# Editing a helical minibinder against a bacterial iron transporter

The target is an iron transporter from Alphaproteobacteria, possibly a single domain of it. The site spans strands and loops, mixing acidic side chains with prolines, glycines and tyrosines.

Target sequence: MPRLHLAAAAFASLALASAASAAEYPIGEPQEGGGLEIAAVYLQPIQMDHEGMMTPAAESDIHLEADIHALGGNPNGLAEGEWAPYLQIGYTLTKKGSDWTAEGKMMPMVANDGPHYGDNVKMDGPGEYHLELSIAPPDGMQFGRHTDPETGVAAWFDAFTKDYDFTFAGTGKKGGY

Starting binder, 74 residues with two helices: MTPGEREREIARLKRRIARQEQQIENALEAYEDVIENDDLGEEEFEEQLRLAVKQYQEAVDQLDSSIAELEALL

Predicted structure:
């Protein structure tokens, strides 16, 4: 069967004037590690309760989002597709052809499509970027794991990183978002 | 791979594909927004247009990869 992505792209060009919903843009492909699927996207900067915990939306260009869900057969007691809570997530962004960099930690938060890890980021203009996510297991002081034979689950994975290349095309809109 | 594992993997890939289809639509909208932005200088416009096309192509390639993976399971 011929691939229909050209036809899908043609039909996507008929995308109607939608309500001002937050559009997600791709950051590479989902990757796997530690029994988890790790996906990344960016969207417009967001506002969160607890002002001061994150760079304000007005001072940011994107909301960087890591969507991390359990794969089937996850050994830590998470069902397939379940959001992985209490992870320790960091990021480093670099821009191709530049010495610009940004780094931070992602906080757990919830939006109208569910929970995720995120941070608002001031980018260095449109360009080609690299994202390194660092993924570490929960702090045992905040999220305990059963270890008895009857109810126990496997030890958490060792911390790892995932790398993504992506394009930040800018907003394209006059004045931004 | 067991039949249950295959079914779960197929469902996961279908969800991924649906999200990727939406990302393609978003990339096309971003391209149109660059065209409509009359505040850009000529050099900025050409570069942002190039990047919007590149982002669209990346999204299409990612969808292609997921479709190929799904077809291998069917």
């Amino acid at each position: 069967m011929p691939r229909l992505h050209l036809a899908a792209a043609a039909f996507a060009s008929l995308a109607l004037a939608s309500a001002a919903s937050a559009a997600e843009y791709p950051i590479g492909e989902p990757q796997e590690g530690g029994g988890l699927e790790i996906a990344a996207v960016y969207l417009q900067p967001i506002q969160m309760d607890h002002e001061g915990m994150m760079t304000p939306a007005a001072e940011s260009d994107i909301h960087l989002e890591a969507d991390i869900h359990a794969l089937g057969g996850n050994p830590n007691g998470l069902a397939e597709g379940e959001w992985a809570p209490y992870l320790q997530i960091g990021y480093t962004l670099t821009k191709k052809g530049s010495d610009w960099t940004a780094e931070g930690k992602m906080m757990p938060m919830v939006a109208n499509d569910g929970p995720h890890y995120g941070d608002n980021v001031k980018m260095d203009g449109p360009g080609e970027y690299h994202l390194e996510l660092s993924i570490a297991p929960p702090d045992g002081m905040q999220f305990g794991r059963h270890t008895d034979p009857e109810t126990g689950v496997a030890a958490w994975f060792d911390a790892f990183t995932k790398d993504y290349d992506f394009t930040f095309a800018g907003t394209g809109k006059k004045g931004g978002y | 791979m067991t039949p249950g594992e295959r079914e779960r993997e197929i469902a996961r890939l279908k969800r991924r594909i649906a999200r990727q289809e939406q990302q393609i639509e978003n990339a096309l909208e971003a391209y149109e927004d660059v065209i409509e932005n009359d505040d850009l200088g000529e050099e900025e416009f050409e570069e942002q247009l190039r990047l919007a096309v590149k982002q669209y192509q990346e999204a299409v390639d990612q969808l292609d990869s997921s479709i190929a993976e799904l077809e291998a399971l069917l």

All structures and binding outcomes are computed predictions, not measurements. Each candidate edits the running best binder and is compared with it, and edits are dropped unless described as carried forward.

## 1. Glu32Gln, Asn37Asp and Gln48Leu

With Glu32Gln, Asn37Asp and Gln48Leu, predicted binding improves. Binder position 32 has no lasting contact either way. The pose shifts, and binder loop position 37 loses its backbone hydrogen bonds to target Gly172 and Lys173. In helix 2, Leu48 keeps glutamine's contact with target Pro126, and its nonpolar side chain may suit that ring better. No edit can be credited alone, and all three are carried forward.

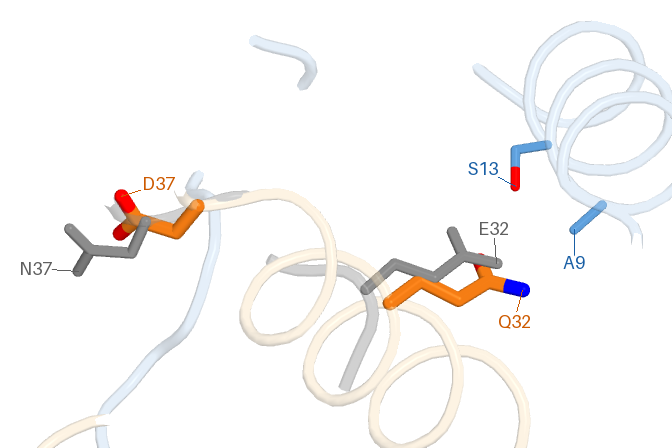
Asn37Asp and Glu32Gln with target Ala9 and Ser13, the old binder overlaid on the new pose (old side chains gray, new orange, target blue). The close-ups each come from a single predicted structure, whose polar contacts are dashed; some don't hold up in repeat predictions, and the text doesn't count them.

## 2. Arg19Phe and Glu25Leu

Arg19Phe and Glu25Leu leave the binder's predicted hold much looser. No reliable pose emerges. In helix 1, Arg19 forms salt bridges with target Glu24, Glu65 and Asp67, whereas Glu25 has no regular partner. Removing a positive charge from this acidic cluster is the likelier cause.

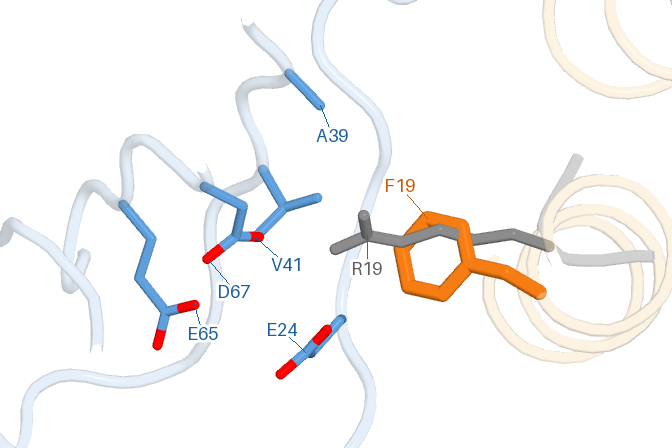
Arg19Phe with target Glu24, Glu65 and Asp67.

## 3. Arg8Ile and Leu51Ala

The Arg8Ile and Leu51Ala variant is predicted to bind far worse than the running best. Its placement is uncertain. Isoleucine cannot reproduce Arg8's salt bridge to target Glu80, and alanine is probably too short to replace Leu51 against target Pro126, Gly127 and Thr167. Either loss could matter.

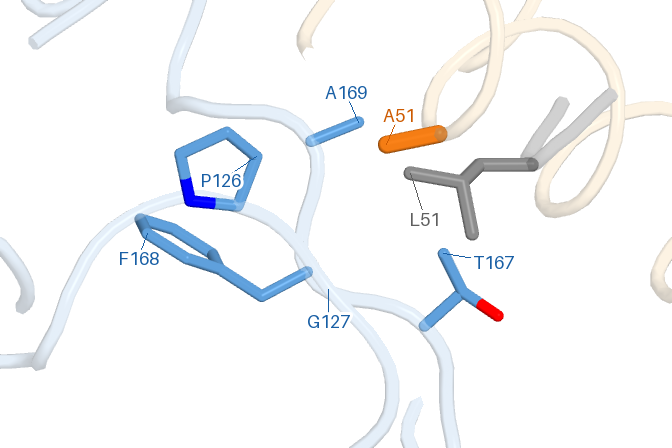
Leu51Ala with target Pro126, Gly127 and Thr167.

## 4. Arg12Lys

With Arg12Lys, predicted binding is essentially unaffected. In a shifted pose, this helix 1 position keeps its salt bridge to target Glu32 but loses target Glu37 and Leu71, suggesting that those contacts are dispensable.

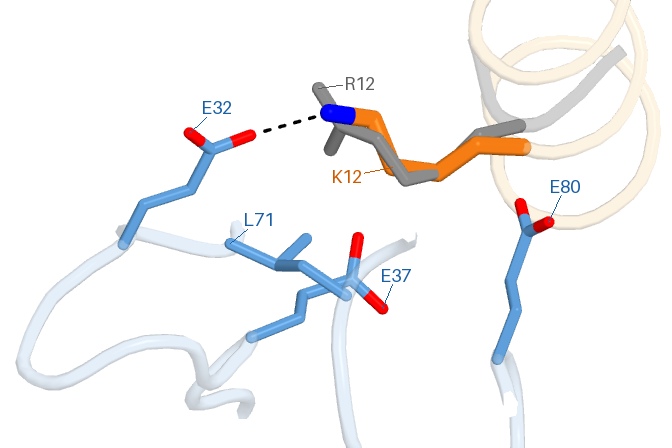
Arg12Lys with target Glu32, Glu37 and Leu71.

## 5. Asn26Asp, Asp33Ser and Ile35Phe

Asn26Asp, Asp33Ser and Ile35Phe greatly loosen the modelled hold. The pose shifts. Binder Asp26 retains the backbone hydrogen bond to target Glu24 but loses target Tyr25, and its charge may be unwelcome on this acidic surface. Binder Ser33 gives up target Lys173 and only grazes Gly172, while binder position 35 stays unengaged. Their separate effects are unresolved.

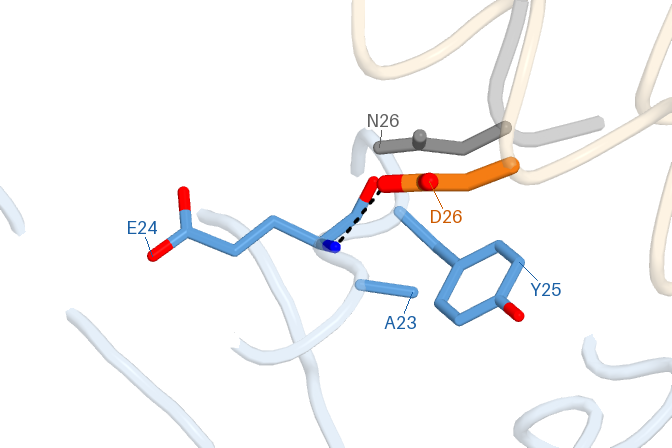
Asn26Asp with target Ala23, Glu24 and Tyr25.

## 6. Ala27Tyr and Glu29Met

The Ala27Tyr and Glu29Met variant looks like a far worse binder in the prediction. It finds no dependable pose. In helix 1, Ala27 only brushes target Tyr25, and Glu29 has no consistent contact. A bulky tyrosine might crowd the interface, but the contacts do not establish this.

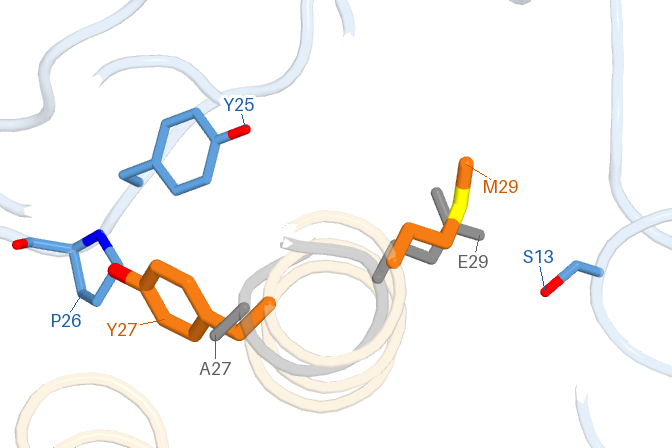
Glu29Met and Ala27Tyr overlaid on the earlier pose, with target Ser13, Tyr25 and Pro26.

## 7. Arg16Phe

With Arg16Phe, predicted binding suffers greatly. The binder cannot be placed reliably. Arg16, in helix 1, rests against target Pro30 and pairs with target Glu37. Phenylalanine offers nonpolar surface but no charge, which suggests that the salt bridge matters.

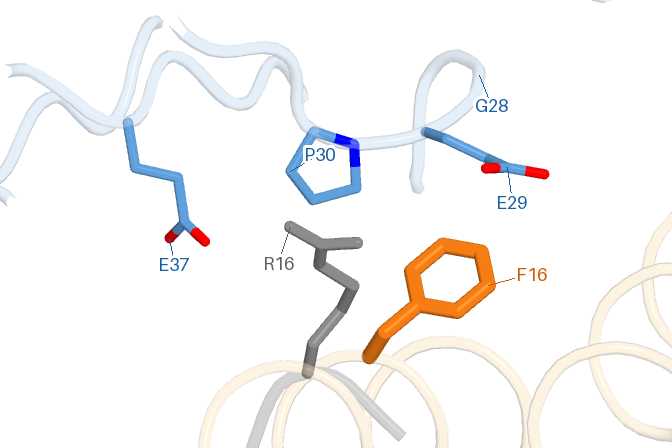
Arg16Phe with target Pro30 and Glu37.

## 8. Arg8Asn, Glu36Phe and Gln62Glu

Arg8Asn, Glu36Phe and Gln62Glu leave the expected hold far looser. Binder Asn8 still touches target Glu80, without the salt bridge, and binder position 36 remains unengaged. Binder Glu62 stays against target Gly28 and Glu29, bringing like charges together. The pose shifts, and binder Ser65 loses its hydrogen bond to target Glu29. Poorer charge matching is a plausible cause.

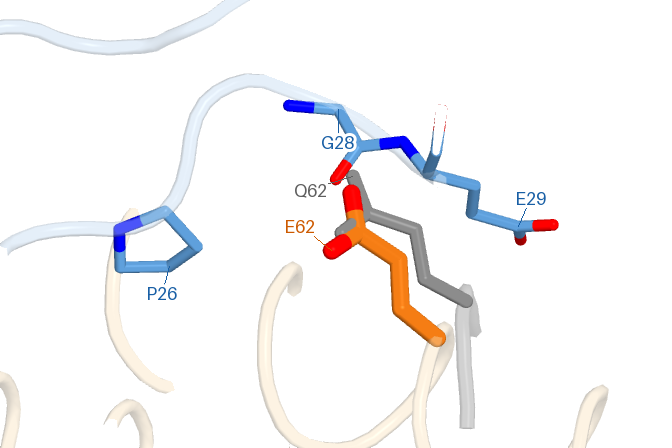
Gln62Glu with target Pro26, Gly28 and Glu29.

## 9. Glu25Ile and Asp33Tyr

The Glu25Ile and Asp33Tyr variant is predicted to bind about as well as the running best. Binder position 25 still has no partner. In a shifted pose, binder Tyr33 trades aspartate's contact and backbone hydrogen bond with target Lys173 for contact with Gly172, so that bond appears replaceable.

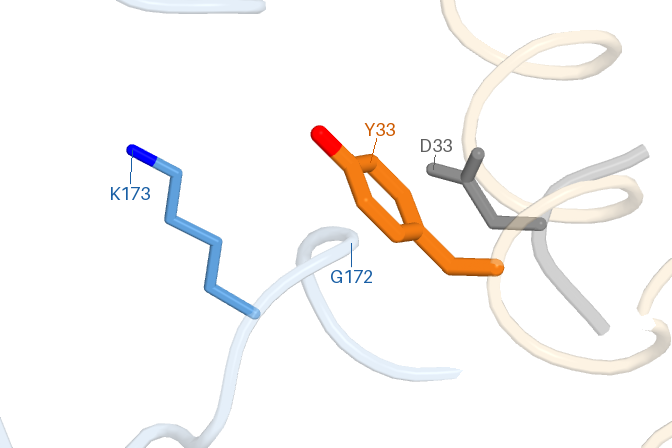
Asp33Tyr with target Gly172 and Lys173.

## 10. Glu36Asp

With Glu36Asp, computed binding is about the same. Both side chains are acidic, and neither engages the target from this end of helix 1. Binder Arg19 loses its bridge to target Glu65 at no evident cost.

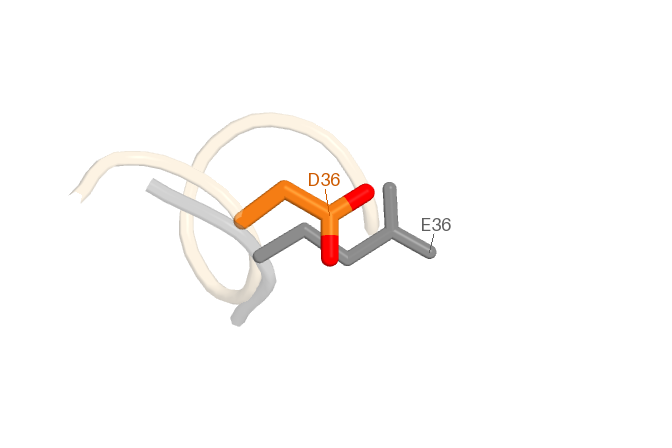
Glu36Asp, the old binder overlaid on the new pose, with no target residue close enough to draw.

## 11. Gln23Phe, Asn26Tyr and Gln62Tyr

Gln23Phe, Asn26Tyr and Gln62Tyr make the predicted hold much looser. No trustworthy pose results. Binder Gln23 lies against target Pro26, binder Asn26 bonds to the target Glu24 backbone, and binder Gln62 meets target Gly28 and Glu29. Aromatic rings may be too large along this stretch, though no edit is isolated.

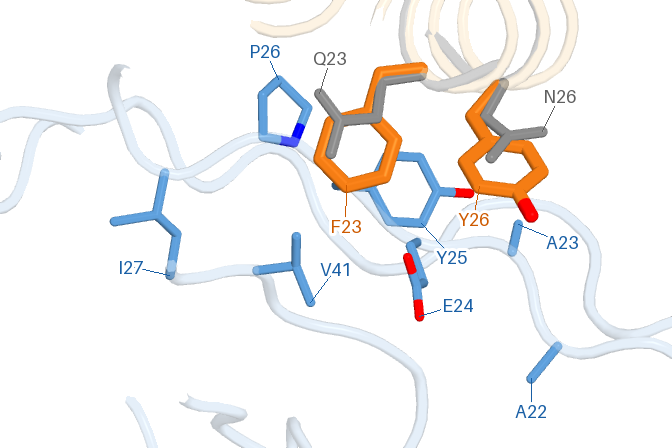
Asn26Tyr and Gln23Phe overlaid on the earlier pose, with target Ala23, Glu24, Tyr25 and Pro26.

## 12. Glu25Ala, Glu36Arg and Gln55Thr

The Glu25Ala, Glu36Arg and Gln55Thr variant looks like a worse binder in the model. Binder positions 25 and 36 remain unengaged. In helix 2, Gln55 hydrogen-bonds to target Tyr42 and the Thr167 backbone, whereas the shorter threonine only skims target Tyr25, Thr167 and Ala169. Those lost bonds probably outweigh new salt bridges to target Lys174 and Glu128.

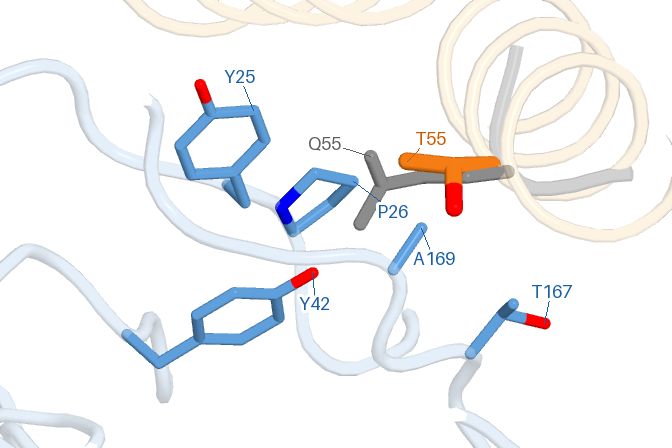
Gln55Thr with target Tyr25, Tyr42 and Thr167.

## 13. Ser65His

With Ser65His, predicted binding improves. In helix 2, histidine keeps serine's hydrogen bond to target Glu29 and also lies against that residue. The added surface may explain the gain, which comes even though binder Asp33 loses target Lys173. The edit is carried forward.

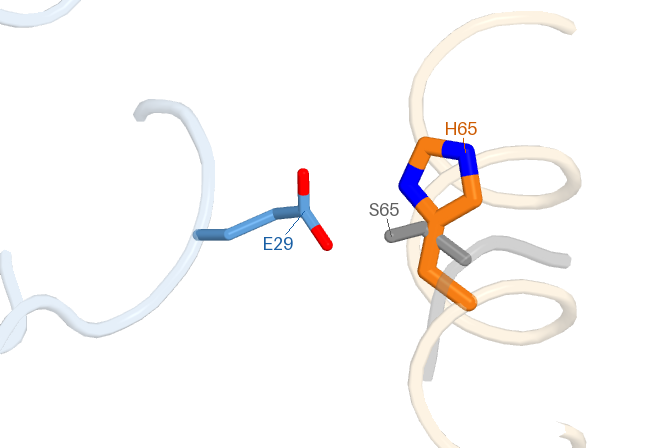
Ser65His with target Glu29.

## 14. Arg16Phe with His65 present

Arg16Phe leaves the predicted hold far looser than that of the updated running best. This time a pose forms, with the ring against target Pro30 and Glu37, but the salt bridge is gone. Binder Arg15 also loses its bridge to target Glu80, while binder Arg8 gains one. Nonpolar contact apparently cannot replace the charge at position 16.

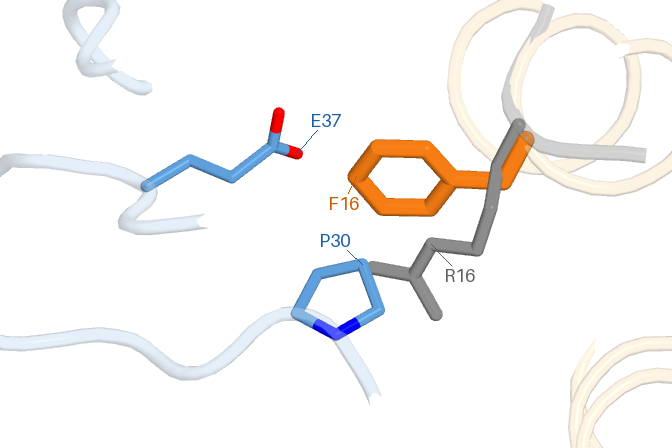
Arg16Phe with target Pro30 and Glu37.

## 15. Arg12Phe and Gln55Tyr

The Arg12Phe and Gln55Tyr variant is expected to bind far worse than the running best. Its pose is unresolved. Phenylalanine cannot keep Arg12's bridges to target Glu32 and Glu37, and tyrosine may not fit where Gln55 bonds to target Tyr42 and Thr167. The edits cannot be separated.

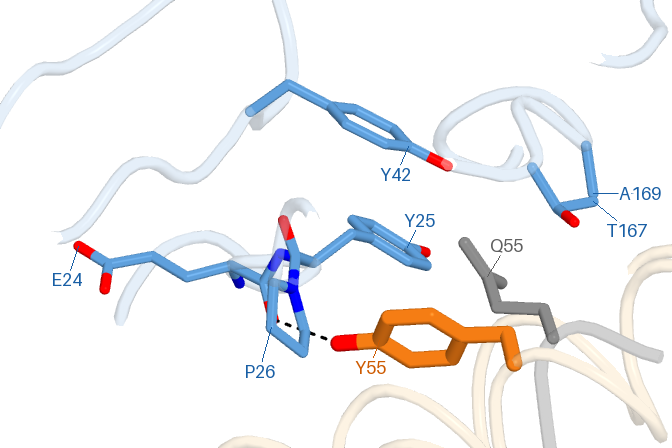
Gln55Tyr with target Pro26, Tyr42 and Thr167.

## 16. Ile24Val and Ala30Leu

With Ile24Val and Ala30Leu, modelled binding improves. Binder position 24 has no lasting contact before or after. Further along helix 1, Ala30 hardly reaches target Tyr25, whereas leucine settles against Tyr25, Ala169 and Gly170. Filling this largely nonpolar patch is the likely benefit, although leucine is not tested alone. Both edits are carried forward.

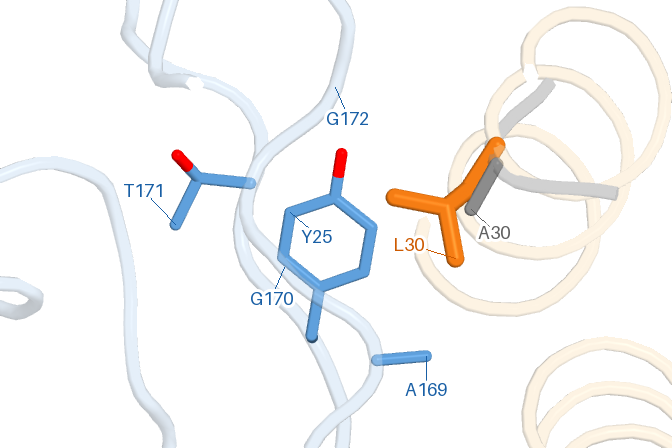
Ala30Leu with target Tyr25, Ala169 and Gly170.

## 17. Arg12Pro

Arg12Pro leaves the predicted hold about as it was. Proline loses the bridges to target Glu32 and Glu37 and the contact with Leu71, making only glancing contact with Glu37 and Glu80. It also tends to disrupt helices, so the contacts do not explain this tolerance.

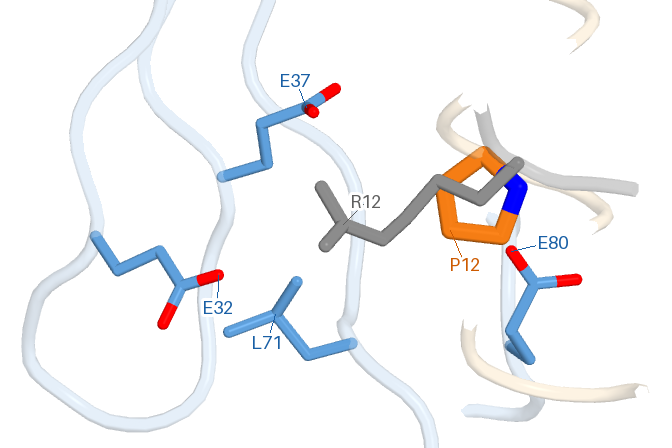
Arg12Pro with target Glu32, Glu37, Leu71 and Glu80.

## What the predictions favor

Candidate 16 is the best overall, carrying Ile24Val, Ala30Leu, Glu32Gln, Asn37Asp, Gln48Leu and Ser65His. It is predicted to bind far better than the starting design, with a confidently modelled interface.

Final binder: MTPGEREREIARLKRRIARQEQQVENALELYQDVIEDDDLGEEEFEELLRLAVKQYQEAVDQLDHSIAELEALL

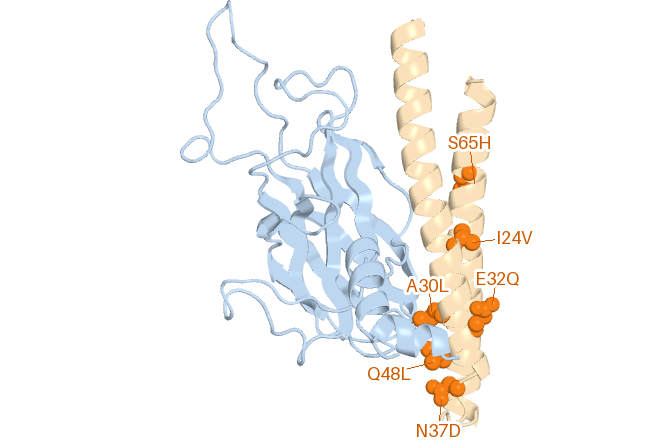
The final complex, target pale blue and binder pale orange, with side chains that differ from the start as orange spheres.

The predictions favor positive charge on helix 1 facing the target's acidic residues. The evidence is clearest for binder Arg16 against target Glu37, and less direct for binder Arg19 against target Glu24 and Asp67. Position 12 tolerates lysine or proline despite arginine's salt bridges.

Binder leucines appear to suit the less polar patches, at position 30 by target Tyr25 and at 48 and 51 by target Pro126. Polar side chains are favored where hydrogen bonds are available: binder Asn26 at the target Glu24 backbone, Gln55 at target Tyr42 and Thr167, and His65 at target Glu29.

The predictions disfavor phenylalanine at binder position 16. More tentatively, since these edits come in groups, they argue against acids at 26 or 62, shorter side chains at 51 or 55, loss of Arg8, and aromatic rings at 19, 23, 26, 27, 55 or 62.